Side-chain swaps in a nanobody designed against a heme-binding protein

The target is a heme-binding protein from a Dehalococcoidia bacterium.

Target sequence: MSLTLQEAEKIVDGALAKAAELGIKISAAVLDAGGRLIAFKRMDKATWASVYGSQGKALASVSFGQTSGNLQARAEAPIIRGIAHLEGGHMIPSQGAVPIIRDGSVVGACGVGGGTAQEDEDCANAGLKAIS

Starting nanobody binder, numbered sequentially along the chain: QVQLQESGGGSVQAGGSLKLSCAASGRTLSLYNMGWFRQAPGQDREFVATILYGGSTNYADSVKGRFTISRDNAKNTGYLQMNSLKPEDTAVYYCAAHLSTYATKVENVHYWGQGTQVTVSS

Computed backbone of the complex, before any changes:
């Protein structure tokens, strides 16, 4: 039931393929169910901020079992701010990551940084479809 | 894996109302955002409405103010209330499960229902 490295690499590669199609430069990260990194790639010329954006948005997504975009309207809510603070400030509740769902359970998340918020989310979704 | 079954379609005169339902298998709507698309004969499938897991909604401009999307996570069911129906709303309506925050493209939908026909007469 857990994500394998091979699956995580396919997701990352699918996200990068979508980014190439869109003409953008991204970083893509896949985290496991516990929010720990399995696989990561940064395209040449993707901004260094995309490294943190991809991983932080994926962490938010897997932590709440939702897209990180679903959390964005509540990003300033005391409970969300409190969790982010106690977790160490790594979580970014902003659009661009999606949960990886298998047999009704969240087994990880894919997060993308470097494009617009919608482009990042589209790339993450394309990654998930690569292992469907 | 995920099964989506639409119901509530039918024929109605212009100005009338219909409520569509989408029953999802298992606990699908506790994990996915839900949407409705429609396809008229000879046309591409087009976005109608989406509701996020947390309750936020978005609508195509052509249906704003007339259609209301909702979900009951306990019943694992989504709904589309369609008011002030027009002949141009005639289409097969498809329920969709997806992981997009806003209006989604057909290519980003993870699971589709089989569709239900809505016919609006002049």
């Amino acid at each position: 039931m857990s994500l394998t490295l091979q699956e995580a690499e396919k997701i990352v590669d699918g996200a990068l393929a979508k980014a190439a199609e869109l003409g953008i430069k991204i970083s893509a990260a896949v985290l496991d169910a516990g929010g720990r990194l399995i696989a990561f790639k940064r395209m040449d010329k993707a901004t260094w901020a995309s490294v943190y954006g991809s991983q932080g948005k994926a962490l938010a997504s897997v932590s709440f079992g939702q897209t990180s975009g679903n959390l964005q309207a509540r990003a300033e809510a005391p409970i969300i701010r409190g969790i982010a603070h106690l977790e160490g400030g790594h979580m970014i509740p902003s659009q661009g990551a999606v949960p990886i769902i298998r047999d009704g359970s969240v087994v990880g998340a894919c997060g993308v940084g470097g494009g617009t918020a919608q482009e990042d989310e589209d790339c993450a979704n394309a990654g998930l479809k690569a292992i469907s | 894996q995920v099964q989506l079954q639409e119901s509530g379609g039918g024929s109605v005169q212009a100005g009338g109302s219909l409520k569509l339902s989408c029953a999802a298998s298992g606990r699908t709507l506790s994990l996915y955002n839900m949407g409705w698309f429609r396809q008229a004969p000879g046309q591409d499938r087009e976005f109608v409405a989406t509701i996020l897991y947390g309750g936020s909604t978005n609508y195509a401009d052509s249906v704003k103010g007339r259609f209301t999307i909702s979900r009951d996570n306990a019943k694992n069911t989504g709904y589309l209330q369609m008011n002030s129906l027009k002949p141009e709303d005639t289409a097969v309506y498809y329920c969709a499960a997806h992981l997009s925050t806003y209006a989604t493209k057909v290519e980003n939908v993870h699971y589709w229902g089989q569709g239900t026909q809505v016919t609006v007469s002049s």

All structures and binding outcomes here come from computed models of the complex, and none is measured.

The first candidate swaps binder Tyr102 to Met in CDR3, and its predicted association with the target is on par with that of the starting design. The tyrosine rests against target Gln95, whereas the methionine reaches Gln118. One contact appears to compensate for the other, and the starting sequence remains the working design.

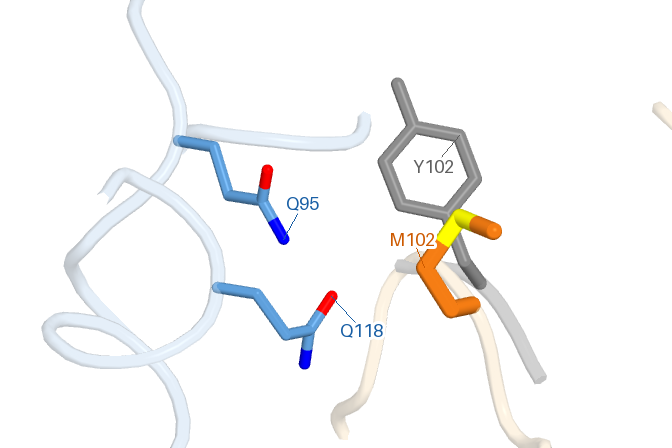
Binder Tyr102 to Met near target Gln95 and Gln118, with the old side chain in gray, the new one in orange and target residues in blue. Here and below, any dashes link polar atoms that lie close in one sampled model; the discussion ignores those that don't recur across predictions.

In simulations of the complex, the CDR3 variant Leu99 to Met is predicted to bind about as favorably as the working design. Both side chains lie against target Thr67 and the strand residues Val98, Pro99 and Ile101, and both leave a backbone hydrogen bond to Asn125 intact. Flexible methionine seems able to cover the same largely nonpolar patch without adding anything, and leucine stays.

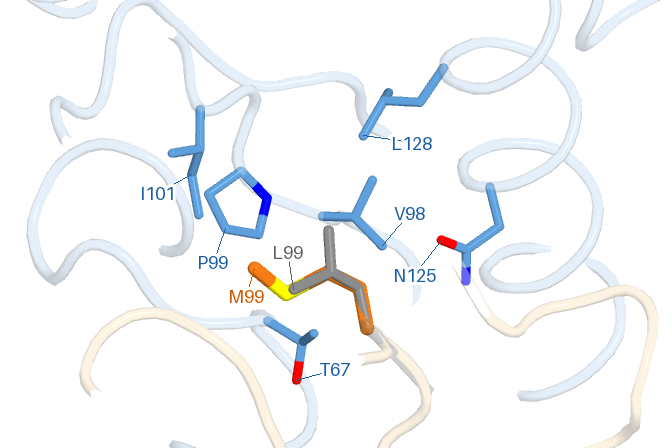
Binder Leu99 to Met among target Thr67, Val98, Pro99, Ile101, Asn125 and Leu128.

For Ser100 to Glu, also in CDR3, the predicted verdict is much worse binding. The serine only grazes target Glu121 and Asn125, and the variant has no reliable pose. A longer side chain may not fit this close to the target helix, and the nearby acids Glu121 and Asp122 could add repulsion. The swap is dropped.

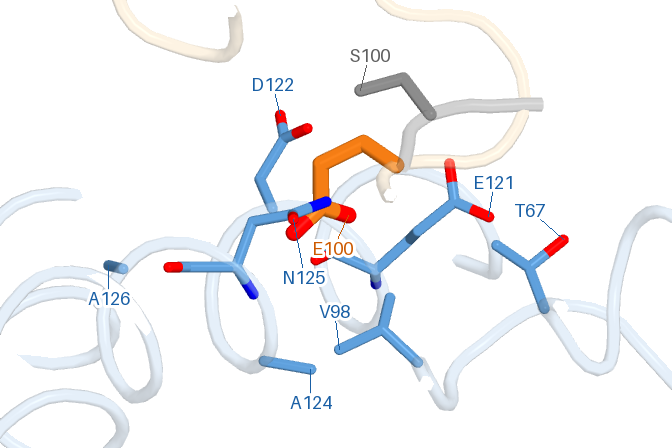
Binder Ser100 to Glu, overlaid on the earlier pose, near target Glu121, Asp122 and Asn125.

With binder Leu99 to Ile, predicted association is strongly disfavored relative to the working design. The model cannot place this variant with confidence, so its contacts are unknown. Isoleucine is as nonpolar as leucine but branches at the beta carbon, next to the backbone, where it might disturb the hydrogen bond to target Asn125. Leucine is retained.

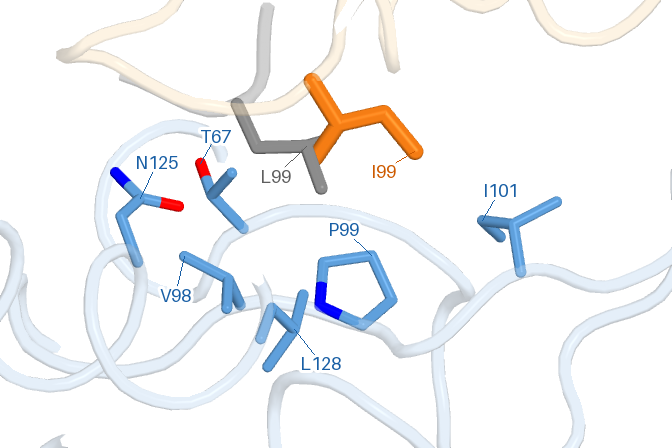
Binder Leu99 to Ile among target Thr67, Val98, Pro99, Ile101, Asn125 and Leu128.

A variant combining Leu31 to Pro in CDR1 with Ser100 to Thr and Glu107 to Asp in CDR3 is predicted to bind less favorably, and its pose is uncertain. In the working design, Leu31 meets target Ile101 and Gly104, while Glu107 forms a salt bridge with Lys18 and a backbone hydrogen bond to Lys129. Proline constrains the loop, threonine adds a branch and aspartate shortens the acid's reach. Any of these could be responsible, and none is kept.

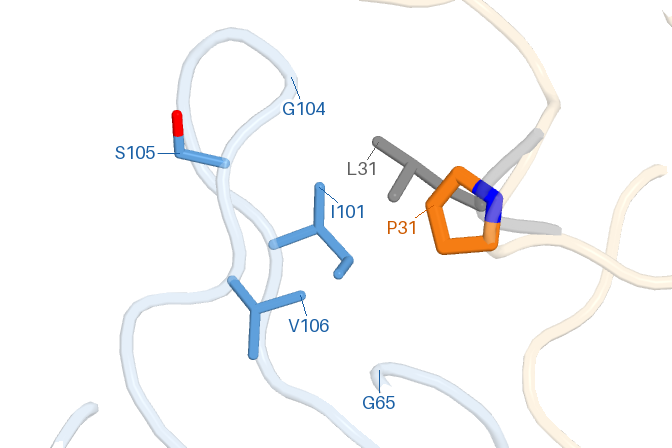
Binder Leu31 to Pro near target Gly65, Ile101, Gly104, Ser105 and Val106.

For Asn108 to Phe in CDR3, the computed verdict is improved binding. The asparagine makes a hydrogen bond to target Asp122, whereas the phenylalanine lies across Asp122, Asn125 and Ala126 on the helix. Covering this surface with a ring apparently outweighs the loss of both that bond and the backbone bond from binder Glu107 to target Lys129. This candidate becomes the working design.

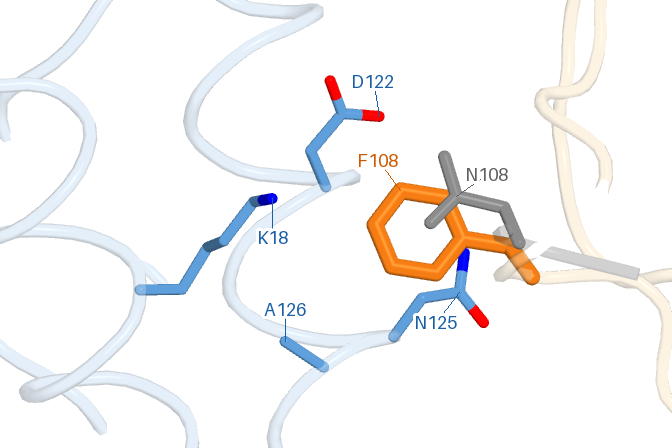
Binder Asn108 to Phe near target Lys18, Asp122, Asn125 and Ala126.

For the binder carrying Leu99 to Val, modelled association is heavily disfavored, and no trustworthy pose emerges. Valine has less reach than leucine toward target Val98, Pro99 and Ile101, and it shares the beta branch of isoleucine. Since methionine is tolerated, shape seems to matter more here than hydrophobicity alone. The working design is unchanged.

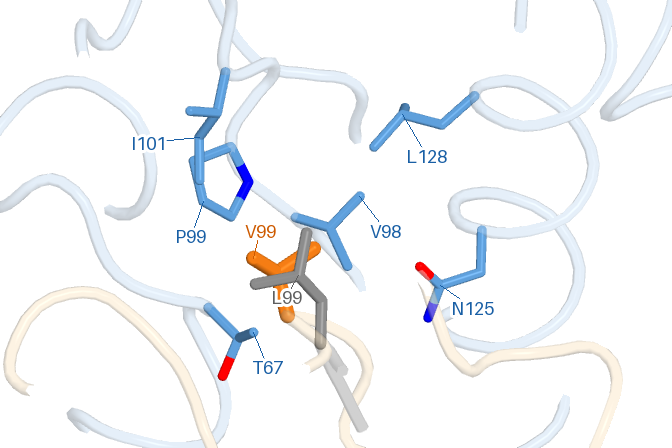
Binder Leu99 to Val, overlaid on the earlier pose, near target Thr67, Val98, Pro99, Ile101 and Asn125.

In simulations, a variant with Leu52 to Asn in CDR2 and both Leu99 to Gln and His110 to Phe in CDR3 is predicted to bind more favorably than the working design. Asn52 keeps the contact with target Asn70 and adds a hydrogen bond to it. Gln99 gives up close contact with target Thr67 and Ile101 but retains Val98, Pro99 and the backbone bond to Asn125. Phe110 extends the histidine's contact with target Leu128 to include Lys129, whose long aliphatic stem can accommodate a ring. The gain cannot be assigned to any one swap, and all three are carried forward.

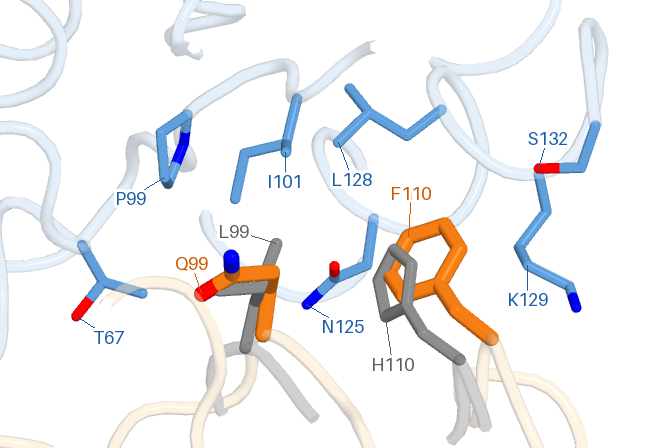
Binder Leu99 to Gln and His110 to Phe near target Pro99, Ile101, Asn125, Leu128 and Lys129.

For Arg27 to Lys in CDR1, together with Tyr102 to Arg and Phe108 to Met, the predicted verdict is far weaker binding. Neither residue at position 27 makes a steady contact. Arg102 leaves target Gln95 and only brushes Gln118 and Glu121, while Met108 keeps Asp122 but loses Asn125 and Ala126. Binder Gln99 gains a hydrogen bond to the backbone of target Pro99, but the bond from binder Ser100 to target Asn125 and the salt bridge from binder Glu107 to target Lys18 disappear. These scattered losses probably explain the decline without singling out one swap, and the candidate is discarded.

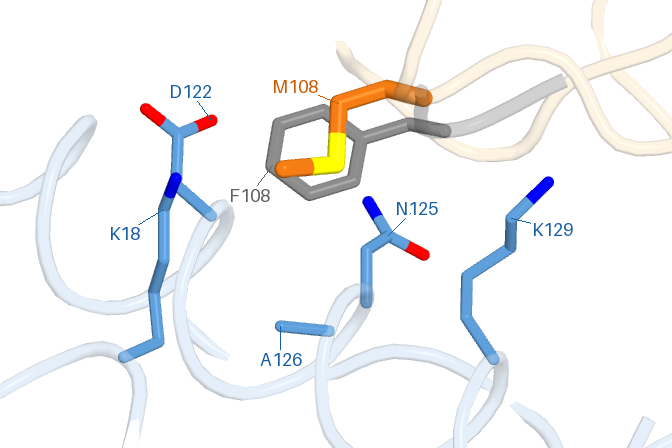
Binder Phe108 to Met near target Lys18, Asp122, Asn125, Ala126 and Lys129.

With Tyr32 to Arg in CDR1, predicted association is disfavored relative to the working design. Both residues contact target Ile101, although a flexible, charged side chain is plausibly a poorer partner for it than a ring. Binder Gln99 also exchanges its contact with target Val98 for a hydrogen bond to the backbone of Pro99. Tyrosine stays.

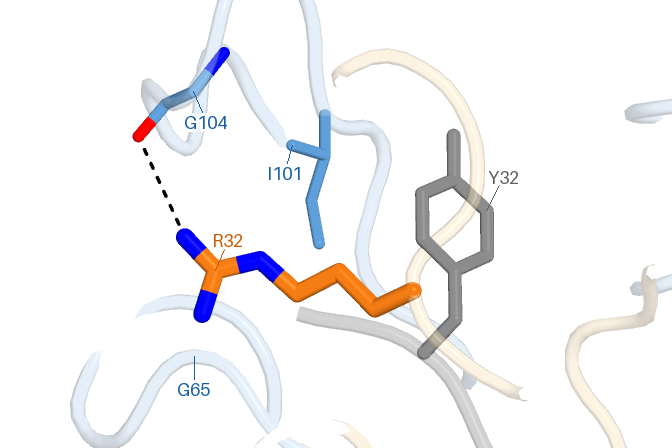
Binder Tyr32 to Arg near target Gly65, Ile101 and Gly104.

The CDR3 variant Thr101 to Gly is expected from simulations to bind far less favorably, and it has no dependable pose. The threonine forms hydrogen bonds with target Thr67 and Glu121, touches Gly69 and bonds to Glu121 again through its backbone. Glycine removes the side chain that links a target loop to a helix, and it probably loosens CDR3 as well. The swap is rejected.

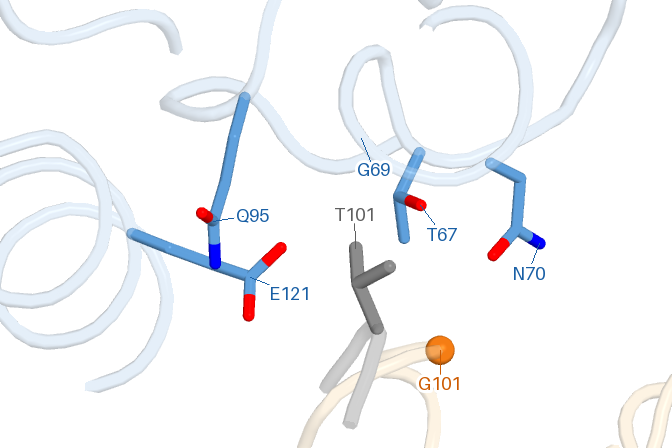
Binder Thr101 to Gly among target Thr67, Gly69, Asn70, Gln95 and Glu121.

For binder Gln99 to Val, the computed verdict is sharply worsened binding. The glutamine sits against target Val98 and Pro99 with a backbone hydrogen bond to Asn125. Valine loses that bond and only skims these residues and the neighboring Thr67, Ile101 and Leu128. This supports the inference that the site needs reach without a beta branch, and glutamine is retained.

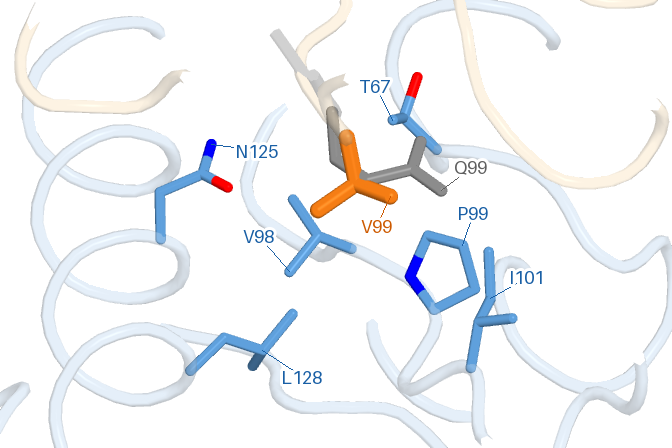
Binder Gln99 to Val among target Thr67, Val98, Pro99, Ile101, Asn125 and Leu128.

For the binder carrying Asn33 to Gln in CDR1, predicted association is favored over the working design. In this comparison both amides make only marginal contact with target Thr67 and Asn70, so the direct contacts do not explain the gain. Binder Thr101 newly touches target Asn70, which may reflect a small adjustment of the loops. Gln33 enters the working design.

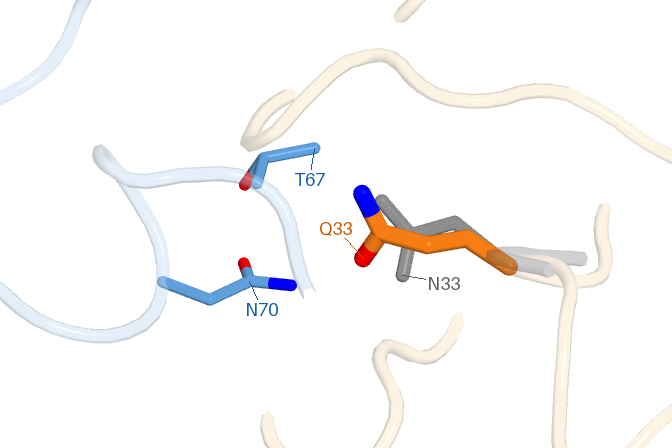
Binder Asn33 to Gln beside target Thr67 and Asn70.

In the modelled complex, the Leu31 to Asn variant binds much less favorably, and its placement is unreliable. The leucine covers target Ile101 and Gly104, where the strand gives way to a loop. An amide of similar size is probably too polar for that surface, so the swap is dropped.

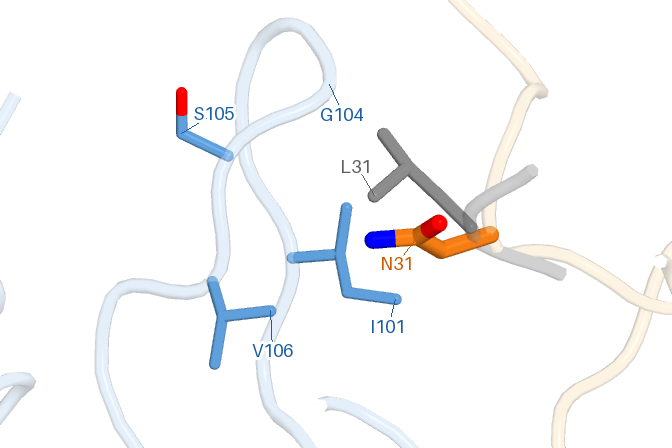
Binder Leu31 to Asn near target Ile101, Gly104, Ser105 and Val106.

For Ser100 to Arg, the predicted verdict is greatly worsened binding. The arginine contacts target Gln118 and forms a salt bridge with Asp122, but it gives up the serine's hydrogen bond to Asn125. Binder Thr101 and Tyr102 lose their contacts with target Asn70 and Gln95, respectively, and binder Arg27 loses a hydrogen bond to the backbone of target Gly104. Long side chains of either charge thus fare poorly here, which suggests that bulk unseats the loop. Serine stays.

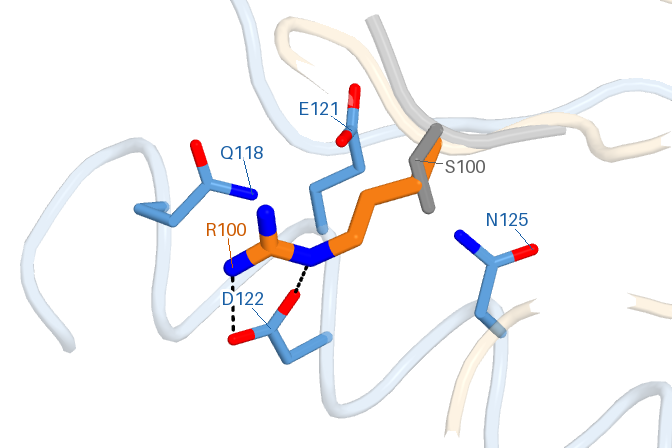
Binder Ser100 to Arg near target Gln118, Glu121, Asp122 and Asn125.

With Tyr32 to Asp, computed association is strongly disfavored, and the pose cannot be established with confidence. The swap replaces the ring against target Ile101 with a short carboxylate that is costly to shield from water. Taken with the arginine result, this suggests that neither charge suits the position. The working design keeps its tyrosine.

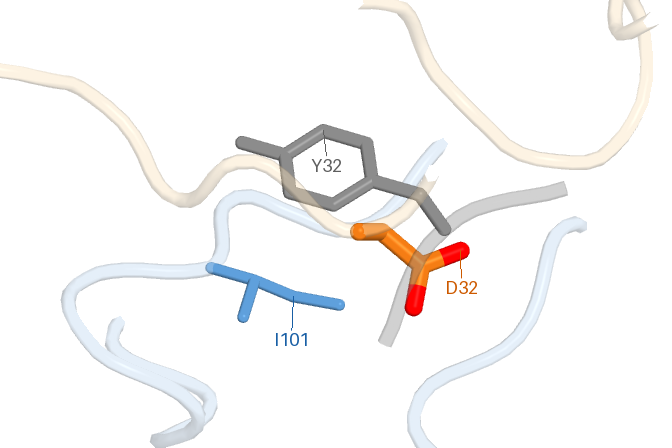
Binder Tyr32 to Asp beside target Ile101.

In simulations, the CDR2 variant Tyr53 to Leu is predicted to bind more favorably than the working design. Both side chains rest against target Gln66, and the variant loses the hydrogen bond from binder Arg27 to the backbone of target Gly104. The smaller leucine may fit this loop more easily, but the contacts offer no clear reason for the gain. The swap is carried forward.

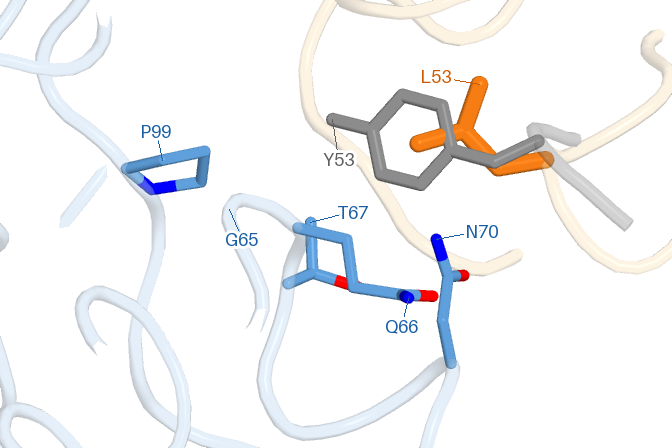
Binder Tyr53 to Leu near target Gly65, Gln66, Thr67, Asn70 and Pro99.

For Tyr32 to Phe, Asn52 to Gln and Ser100 to Asn together, the predicted verdict is worse binding. Phe32 still meets target Ile101, and Asn100 preserves the hydrogen bond to Asn125. Gln52 remains against target Asn70 but no longer forms a hydrogen bond with it. That loss is a plausible cause, as is the added bulk at position 100, but the effects are not separated and none of the swaps is kept.

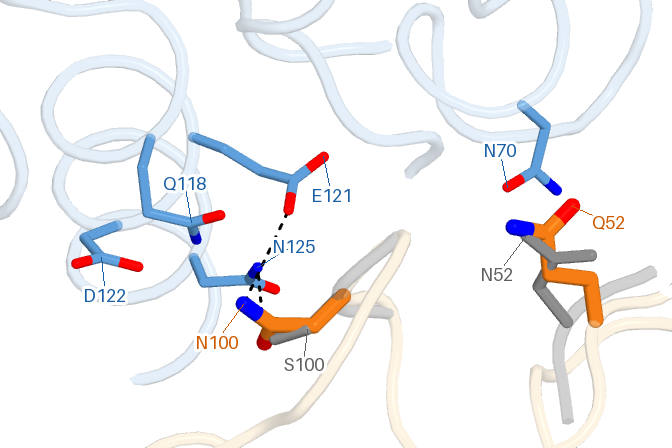
Binder Ser100 to Asn and Asn52 to Gln near target Asn70, Gln118, Glu121, Asp122 and Asn125.

The best design overall carries Asn33 to Gln, Leu52 to Asn, Tyr53 to Leu, Leu99 to Gln, Asn108 to Phe and His110 to Phe. It is predicted to bind far more favorably than the starting design, with a confidently modelled interface in which binder Gln33 makes a hydrogen bond to target Asn70.

Final binder sequence: QVQLQESGGGSVQAGGSLKLSCAASGRTLSLYQMGWFRQAPGQDREFVATINLGGSTNYADSVKGRFTISRDNAKNTGYLQMNSLKPEDTAVYYCAAHQSTYATKVEFVFYWGQGTQVTVSS

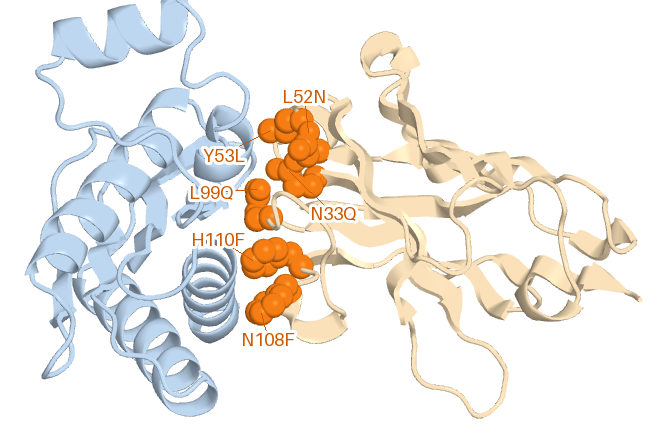
The whole final complex, with the target in pale blue, the binder in pale orange and side chains that differ from the start as orange spheres.

Against this target, the predictions favor a binder whose CDR3 fits closely along the helix spanning Glu121 to Lys129. Binder position 99 suits leucine, methionine or glutamine, which reach target Val98 and Pro99 while preserving the backbone bond to Asn125. Position 100 favors a small serine, and position 101 a threonine that links target Thr67 and Glu121. Phenylalanine at position 108 covers the helix surface, flanked by binder Glu107 pairing with target Lys18 and binder Phe110 against target Leu128 and Lys129. Position 102 accepts tyrosine or methionine.

In the other loops, the models favor binder Leu31 and Tyr32 over target Ile101, the amides of binder Gln33 and Asn52 toward target Asn70, and binder Leu53 against target Gln66. Support for Asn52, Gln99 and Phe110 comes largely from their introduction as a group. The predictions argue against beta branching at binder position 99, long charged side chains at 100, glycine at 101, a polar amide at 31 and either charge at 32.